# Designing a minibinder for a Bradyrhizobium cyclase domain

The target is an adenylate and guanylate cyclase catalytic domain-containing protein from Bradyrhizobium.

Target sequence: MRVERRLTAILAADVASYSRLMHNDEEATHAKLMGLLADGVEPAIAEHGGRIVKNTGDGFLVEFSSAVEAVRAAMKFQARVHELTTGDPEDRRIAFRVGVNIGDVLVEPHDIFGDGVNIAARLESIAVPGGICISSAVYEQVQGKVGGKIADLGEQNLKTSTVRFEPMP

Starting binder: MEELTREEIEELAREIVELYREFARRPSGGKGKDVFFVFPASGESLIRLAAALARLEERRRRRRRR

All structures and binding effects here are predictions, not measurements, and may be mistaken.

## 1. Arg21→Glu + Ala24→Glu + Phe39→Leu

Binder Arg21 and Ala24 sit in the first helix and Phe39 in a loop. The starting design cannot be placed reliably on the target, so their contacts are unknown.

The variant underperforms in silico and is dropped. Its placement is also uncertain, leaving no structural explanation.

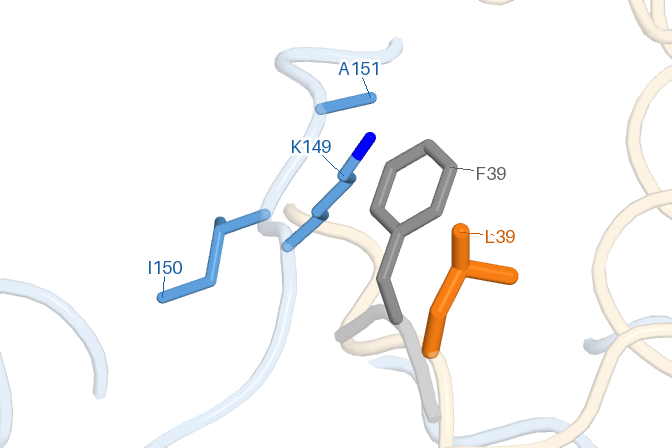
Phe39→Leu near target Lys149, Ile150 and Ala151, with the old side chain gray, the new one orange and target residues blue. Here and below, any dashes link polar atoms that lie close in one sampled model; some don't hold up in repeat predictions, and the text doesn't count them.

## 2. Ala41→Glu + Ser45→Gln

Binder Ala41 lies in a loop and Ser45 in the second helix, neither with known partners.

This pair outperforms the start in silico and becomes the parent. The binder now docks, with Glu41 against target Gly147 and Gln45 against target Ala79 and His82. Longer side chains may bridge a gap, though either mutation could be responsible.

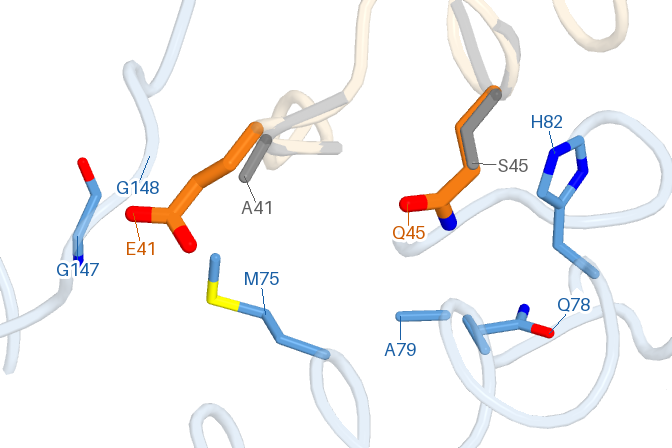
Ser45→Gln and Ala41→Glu near target Met75, Ala79, His82 and Gly147.

## 3. Phe36→Ile + Arg55→Ala

Phe36, on the binder's strand, shares a backbone hydrogen bond with target Ile134 and packs against Ile134, Ser136, Tyr139, Ile150 and Asp152. Binder Arg55 forms a salt bridge with target Glu90.

The variant underperforms badly in silico and no longer docks reliably. Losing an aromatic anchor and a charge pair together may be too much.

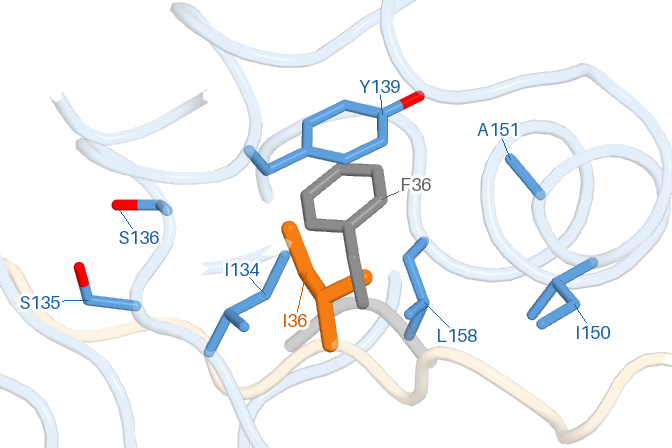
Phe36→Ile near target Ile134, Ser136, Tyr139 and Ile150.

## 4. Glu44→Met + Arg48→Ala

In the binder's second helix, Glu44 grazes target His82. Arg48 hydrogen-bonds to target His82, Thr85 and Thr86, but lies near the similarly charged Arg93.

Performance in silico is essentially unchanged, and the parent stays. Both new residues only brush His82. Relief of charge repulsion may offset the lost hydrogen bonds.

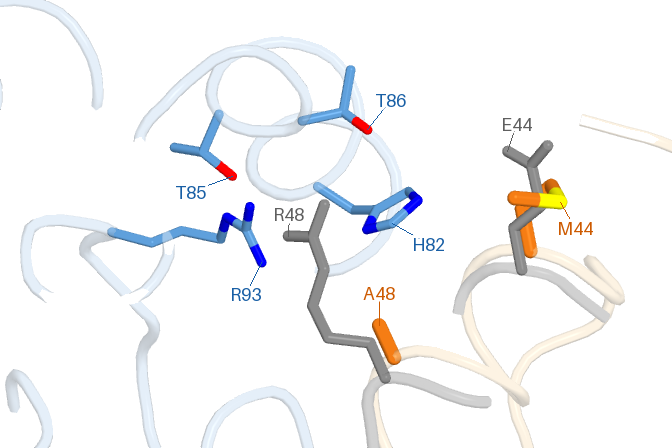
Arg48→Ala and Glu44→Met near target His82, Thr85, Thr86 and Arg93.

## 5. Glu10→His + Phe36→Ala

Binder Glu10, in the first helix, scarcely reaches target Lys149, while Phe36 covers the patch around target Ile134 and Tyr139.

In silico, the variant underperforms the parent. His10 is equally peripheral. Ala36 keeps the backbone bond and touches Ile134 and Tyr139, but gives up target Ser136, Ile150 and Asp152. The missing ring is the likelier cause.

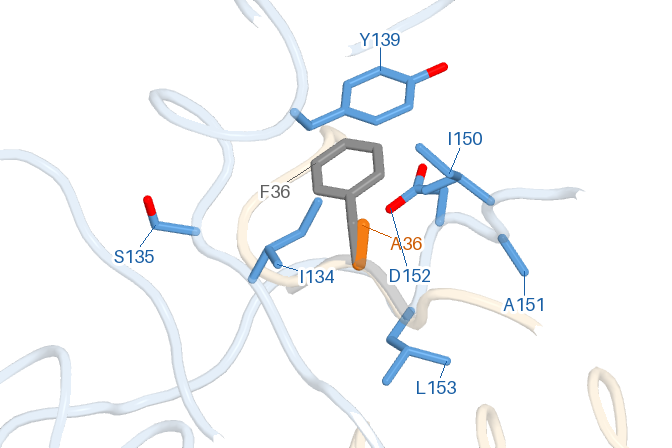
Phe36→Ala near target Ile134, Tyr139, Ile150 and Asp152.

## 6. Phe37→Ala + Arg48→Trp

Binder Phe37 pairs its backbone with target Ala151 and rests on target Val128, Gly131 and Leu153. Arg48 still hydrogen-bonds around target His82.

The result is level with the parent in silico, and neither mutation is kept. Ala37 retains the pairing and the Leu153 contact. Trp48 spreads over target His82, Glu90, Arg93, Ala95 and Pro129 and hydrogen-bonds to Glu90. A gain at one site could mask a loss at the other.

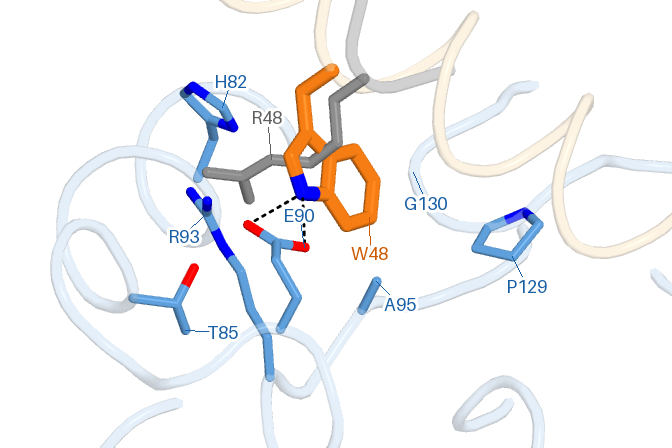
Arg48→Trp near target His82, Glu90, Arg93, Ala95 and Pro129.

## 7. Pro27→Leu + Arg48→Trp + Ala52→Asn

Pro27, in the binder's first helix, has no lasting target contact. In the second helix, Arg48 lies against target His82 and Arg93, and Ala52 against target Pro129.

The combination outperforms in silico and becomes the parent. The pose shifts: Leu27 meets target Ile126, Trp48 covers His82, Arg93, Ala95 and Gly130, and Asn52 hydrogen-bonds to the Pro129 backbone. Added nonpolar packing and the new bond plausibly help, but no mutation is isolated.

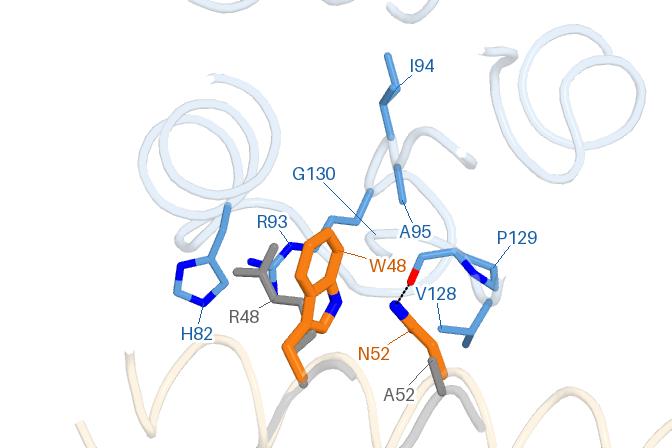
Arg48→Trp and Ala52→Asn near target His82, Arg93, Ala95 and Pro129.

## 8. Asp34→Leu + Val35→Tyr + Phe39→Trp

On the binder's strand, Asp34 hydrogen-bonds to target Ser136, and Val35 nestles among target Leu123, Ile126, Cys133 and Leu153. Phe39 pairs its backbone with target Lys149.

This bulkier set underperforms in silico. Backbone pairing survives and Trp39 reaches target Ala151, but Leu34 loses the hydrogen bond and Tyr35 loses Cys133. Tyrosine may be too large for valine's niche.

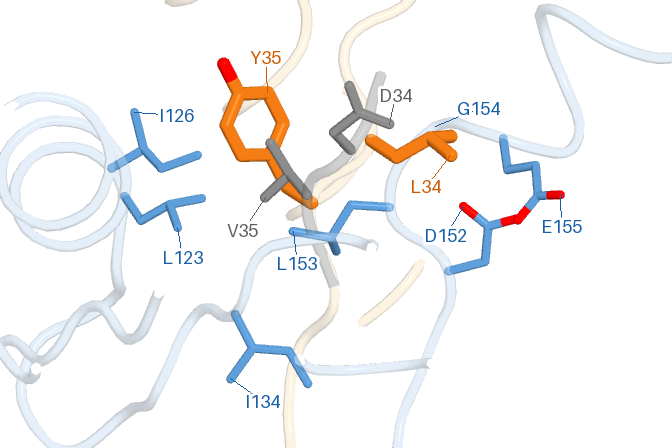
Val35→Tyr and Asp34→Leu near target Leu123, Ile126, Leu153 and Gly154.

## 9. Ser42→Leu + Leu53→Phe

Ser42, in a binder loop, just brushes target Phe165. Leu53, in the second helix, leans on target Val128.

The variant underperforms by a wide margin in silico, with no dependable pose. Either larger side chain could crowd the interface or the binder's own fold.

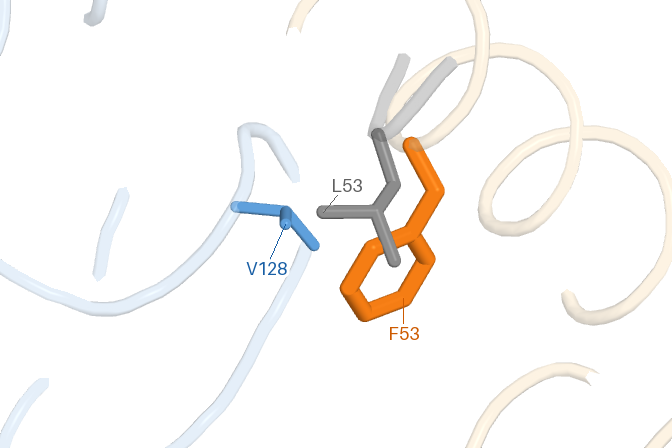
Leu53→Phe near target Val128.

## 10. Glu18→Pro + Leu49→Lys

Binder Glu18 sits in the first helix without a steady target partner. Leu49 lies against target Gly130 and Gly131.

Together the mutations underperform severely in silico, and docking becomes unreliable. Proline may break the helix, while lysine may bury a charge.

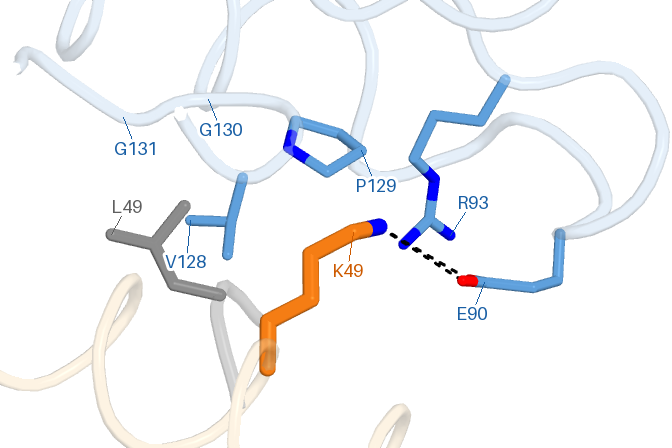
Leu49→Lys near target Val128, Pro129, Gly130 and Gly131.

## 11. Phe39→Glu + Trp48→Ile

Binder Phe39 pairs with and packs against target Lys149. Trp48 covers the surface around target His82 and Arg93.

The variant roughly matches the parent in silico and is not kept. Glu39 preserves the Lys149 contacts, while Ile48 only skims His82 and Arg93. The pose shifts, and new hydrogen bonds from binder Arg25 and Ser28 to target Gln156 may compensate.

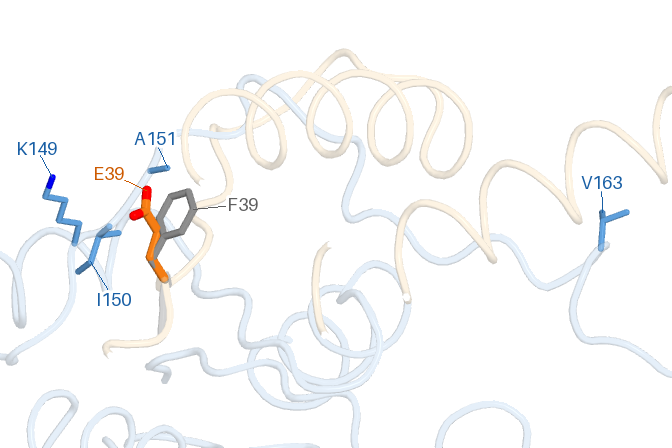
Phe39→Glu near target Lys149, Ile150 and Ala151.

## 12. Phe37→Leu + Glu41→Pro

Binder Phe37 pairs with target Ala151 and touches Leu153. Glu41 rests against target Met75 and Gly147.

No clear difference emerges in silico, so the parent stands. Leu37 reproduces phenylalanine's contacts, and Pro41 only grazes Met75. Neither the ring nor the glutamate appears essential here.

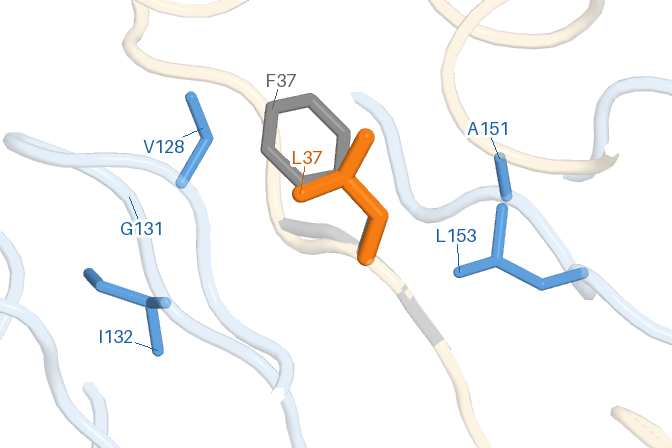
Phe37→Leu near target Val128, Ala151 and Leu153.

## 13. Tyr20→Trp + Leu49→Asp + Arg55→Glu

Tyr20, in the binder's first helix, hydrogen-bonds to the backbone of target Ile126 and Val128 and packs against Ala127, Val128, Cys133 and Leu153. Binder Leu49 covers target Gly130 and Gly131, and Arg55 pairs with target Glu90.

In silico, this variant underperforms drastically and has no trustworthy pose. Each mutation is suspect: tryptophan lacks the hydroxyl, aspartate puts charge at a packed site, and glutamate would repel Glu90.

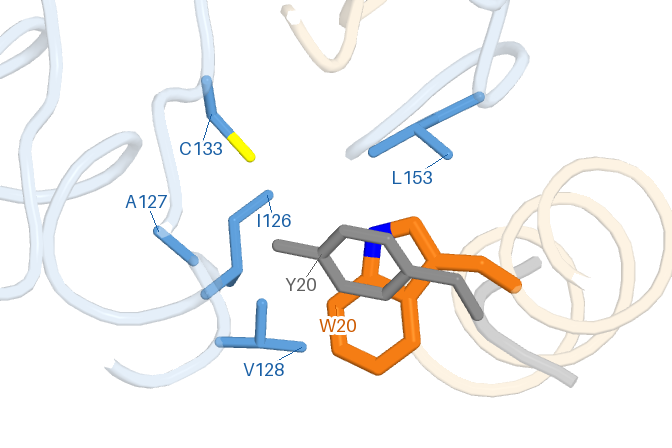
Tyr20→Trp near target Ile126, Ala127, Val128, Cys133 and Leu153.

## 14. Arg59→Lys

Arg59, late in the binder's second helix, lies near another positive charge, target Arg20.

The swap is about neutral in silico and is set aside. Lys59 has no persistent target contact, suggesting that this repulsion costs little.

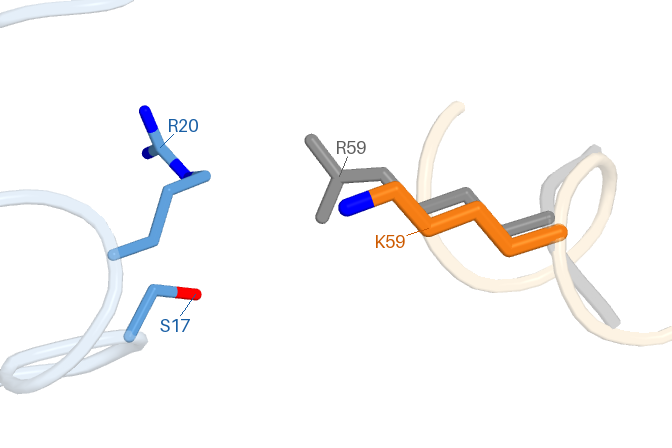
Arg59→Lys near target Ser17 and Arg20.

## 15. Glu10→Lys + Val35→Arg + Asn52→Phe

Binder Glu10 has no stable contact in this parent. Val35 occupies the niche by target Leu123 and Cys133, and Asn52 hydrogen-bonds to the target Pro129 backbone.

The trio underperforms in silico. Lys10 brushes target Phe165. Arg35 adds a hydrogen bond to the target Leu153 backbone but stops packing against Cys133 and Leu153. Phe52 touches target Val128 and Pro129 without asparagine's bond. Poorer packing at position 35, that lost bond, or both may be responsible.

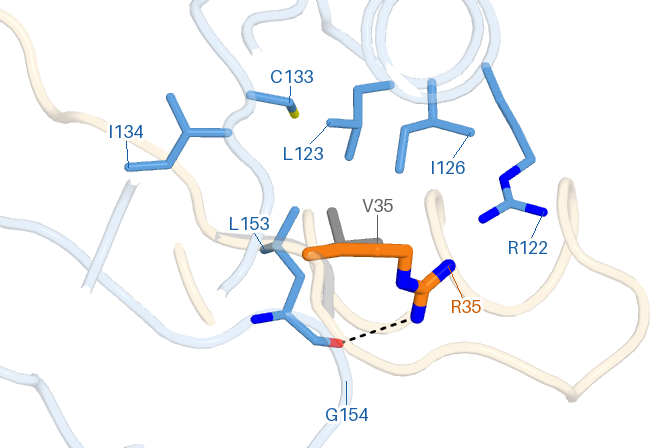
Val35→Arg near target Leu123, Ile126, Cys133 and Leu153.

## 16. Ser28→Thr + Asp34→Ser

Ser28, at the end of the binder's first helix, has no consistent partner. Binder Asp34 hydrogen-bonds to target Ser136.

The variant outperforms in silico and takes over as parent. Thr28 packs against target Ile126, Gln156 and Asn157, hydrogen-bonding to Gln156 and the Asn157 backbone. Binder Arg25 and Gly30 also gain hydrogen bonds to this stretch, while Ser34 makes only light contacts. Threonine may secure the helix end, though removing a negative charge near target Asp152 could also help.

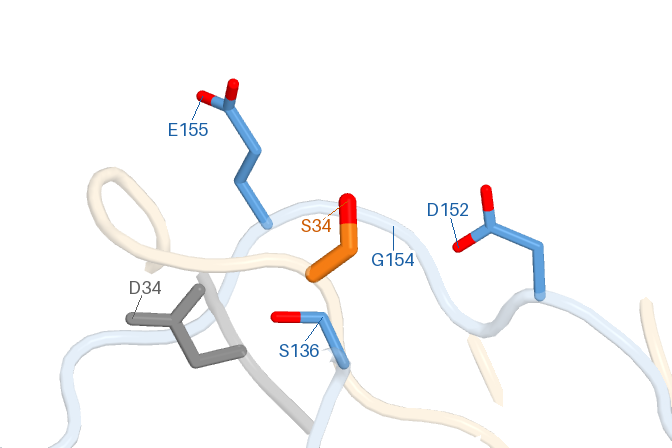
Asp34→Ser near target Ser136, Asp152, Gly154 and Glu155.

## 17. Phe37→Val

Binder Phe37 still pairs its backbone with target Ala151 and touches Leu153.

On its own, this mutation outperforms the parent in silico and is kept. Val37 retains both interactions and adds packing against Ala151, while binder Val38 gains target Ile150. Beta-branched valine favors strand geometry and may seat the strand better, which would fit the lack of gain in the variants carrying alanine or leucine here.

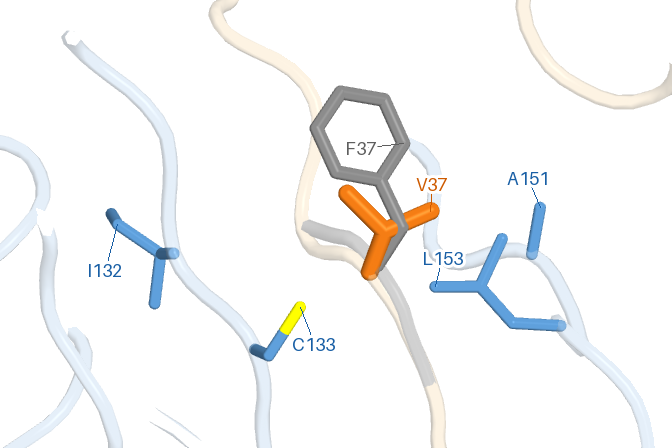
Phe37→Val near target Ile132, Cys133, Ala151 and Leu153.

## What the predictions favor

Variant 17 is the best overall, far outperforming the start in silico with a confidently modelled interface. It carries Pro27→Leu + Ser28→Thr + Asp34→Ser + Phe37→Val + Ala41→Glu + Ser45→Gln + Arg48→Trp + Ala52→Asn.

Final binder: MEELTREEIEELAREIVELYREFARRLTGGKGKSVFVVFPESGEQLIWLAANLARLEERRRRRRRR

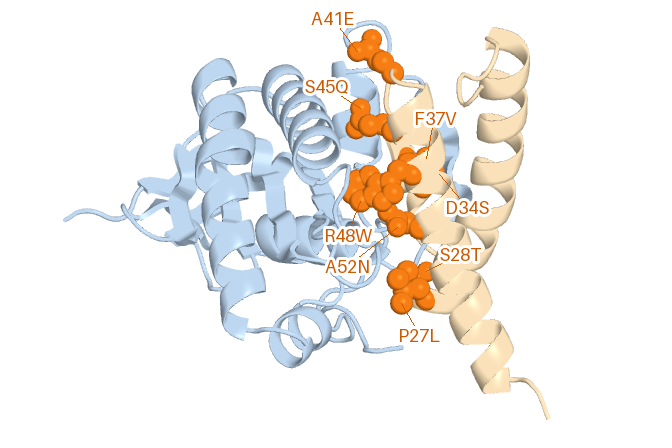
The final complex, with the target pale blue, the binder pale orange and side chains that differ from the start as orange spheres.

The predictions favor a binder strand that pairs its backbone with target Ile132, Ile134 and the stretch from Lys149 to Gln156. Along it, they favor compact valines at binder positions 35, 37 and 38, and an aromatic Phe36 over target Ile134, Tyr139 and Ile150. Only valine at 37 is supported by an isolated gain.

The helices flank this strand. In the first, the favored design places Tyr20 at target Val128, Leu27 on Ile126, and a small hydrogen-bonding Thr28 at Gln156 and Asn157. In the second, it uses Gln45 by target His82, leucines at 49 and 53 against the Val128 loop, Asn52 for the Pro129 backbone, and a positive Arg55 opposite Glu90. Binder positions 48 and 59 appear more tolerant.

Judging from mutations made in combination, the predictions argue against bulk or charge at binder position 35, charge at 49, a larger residue at 53, proline in the middle of the first helix, and removal of the Phe36 ring or the Arg55 salt bridge.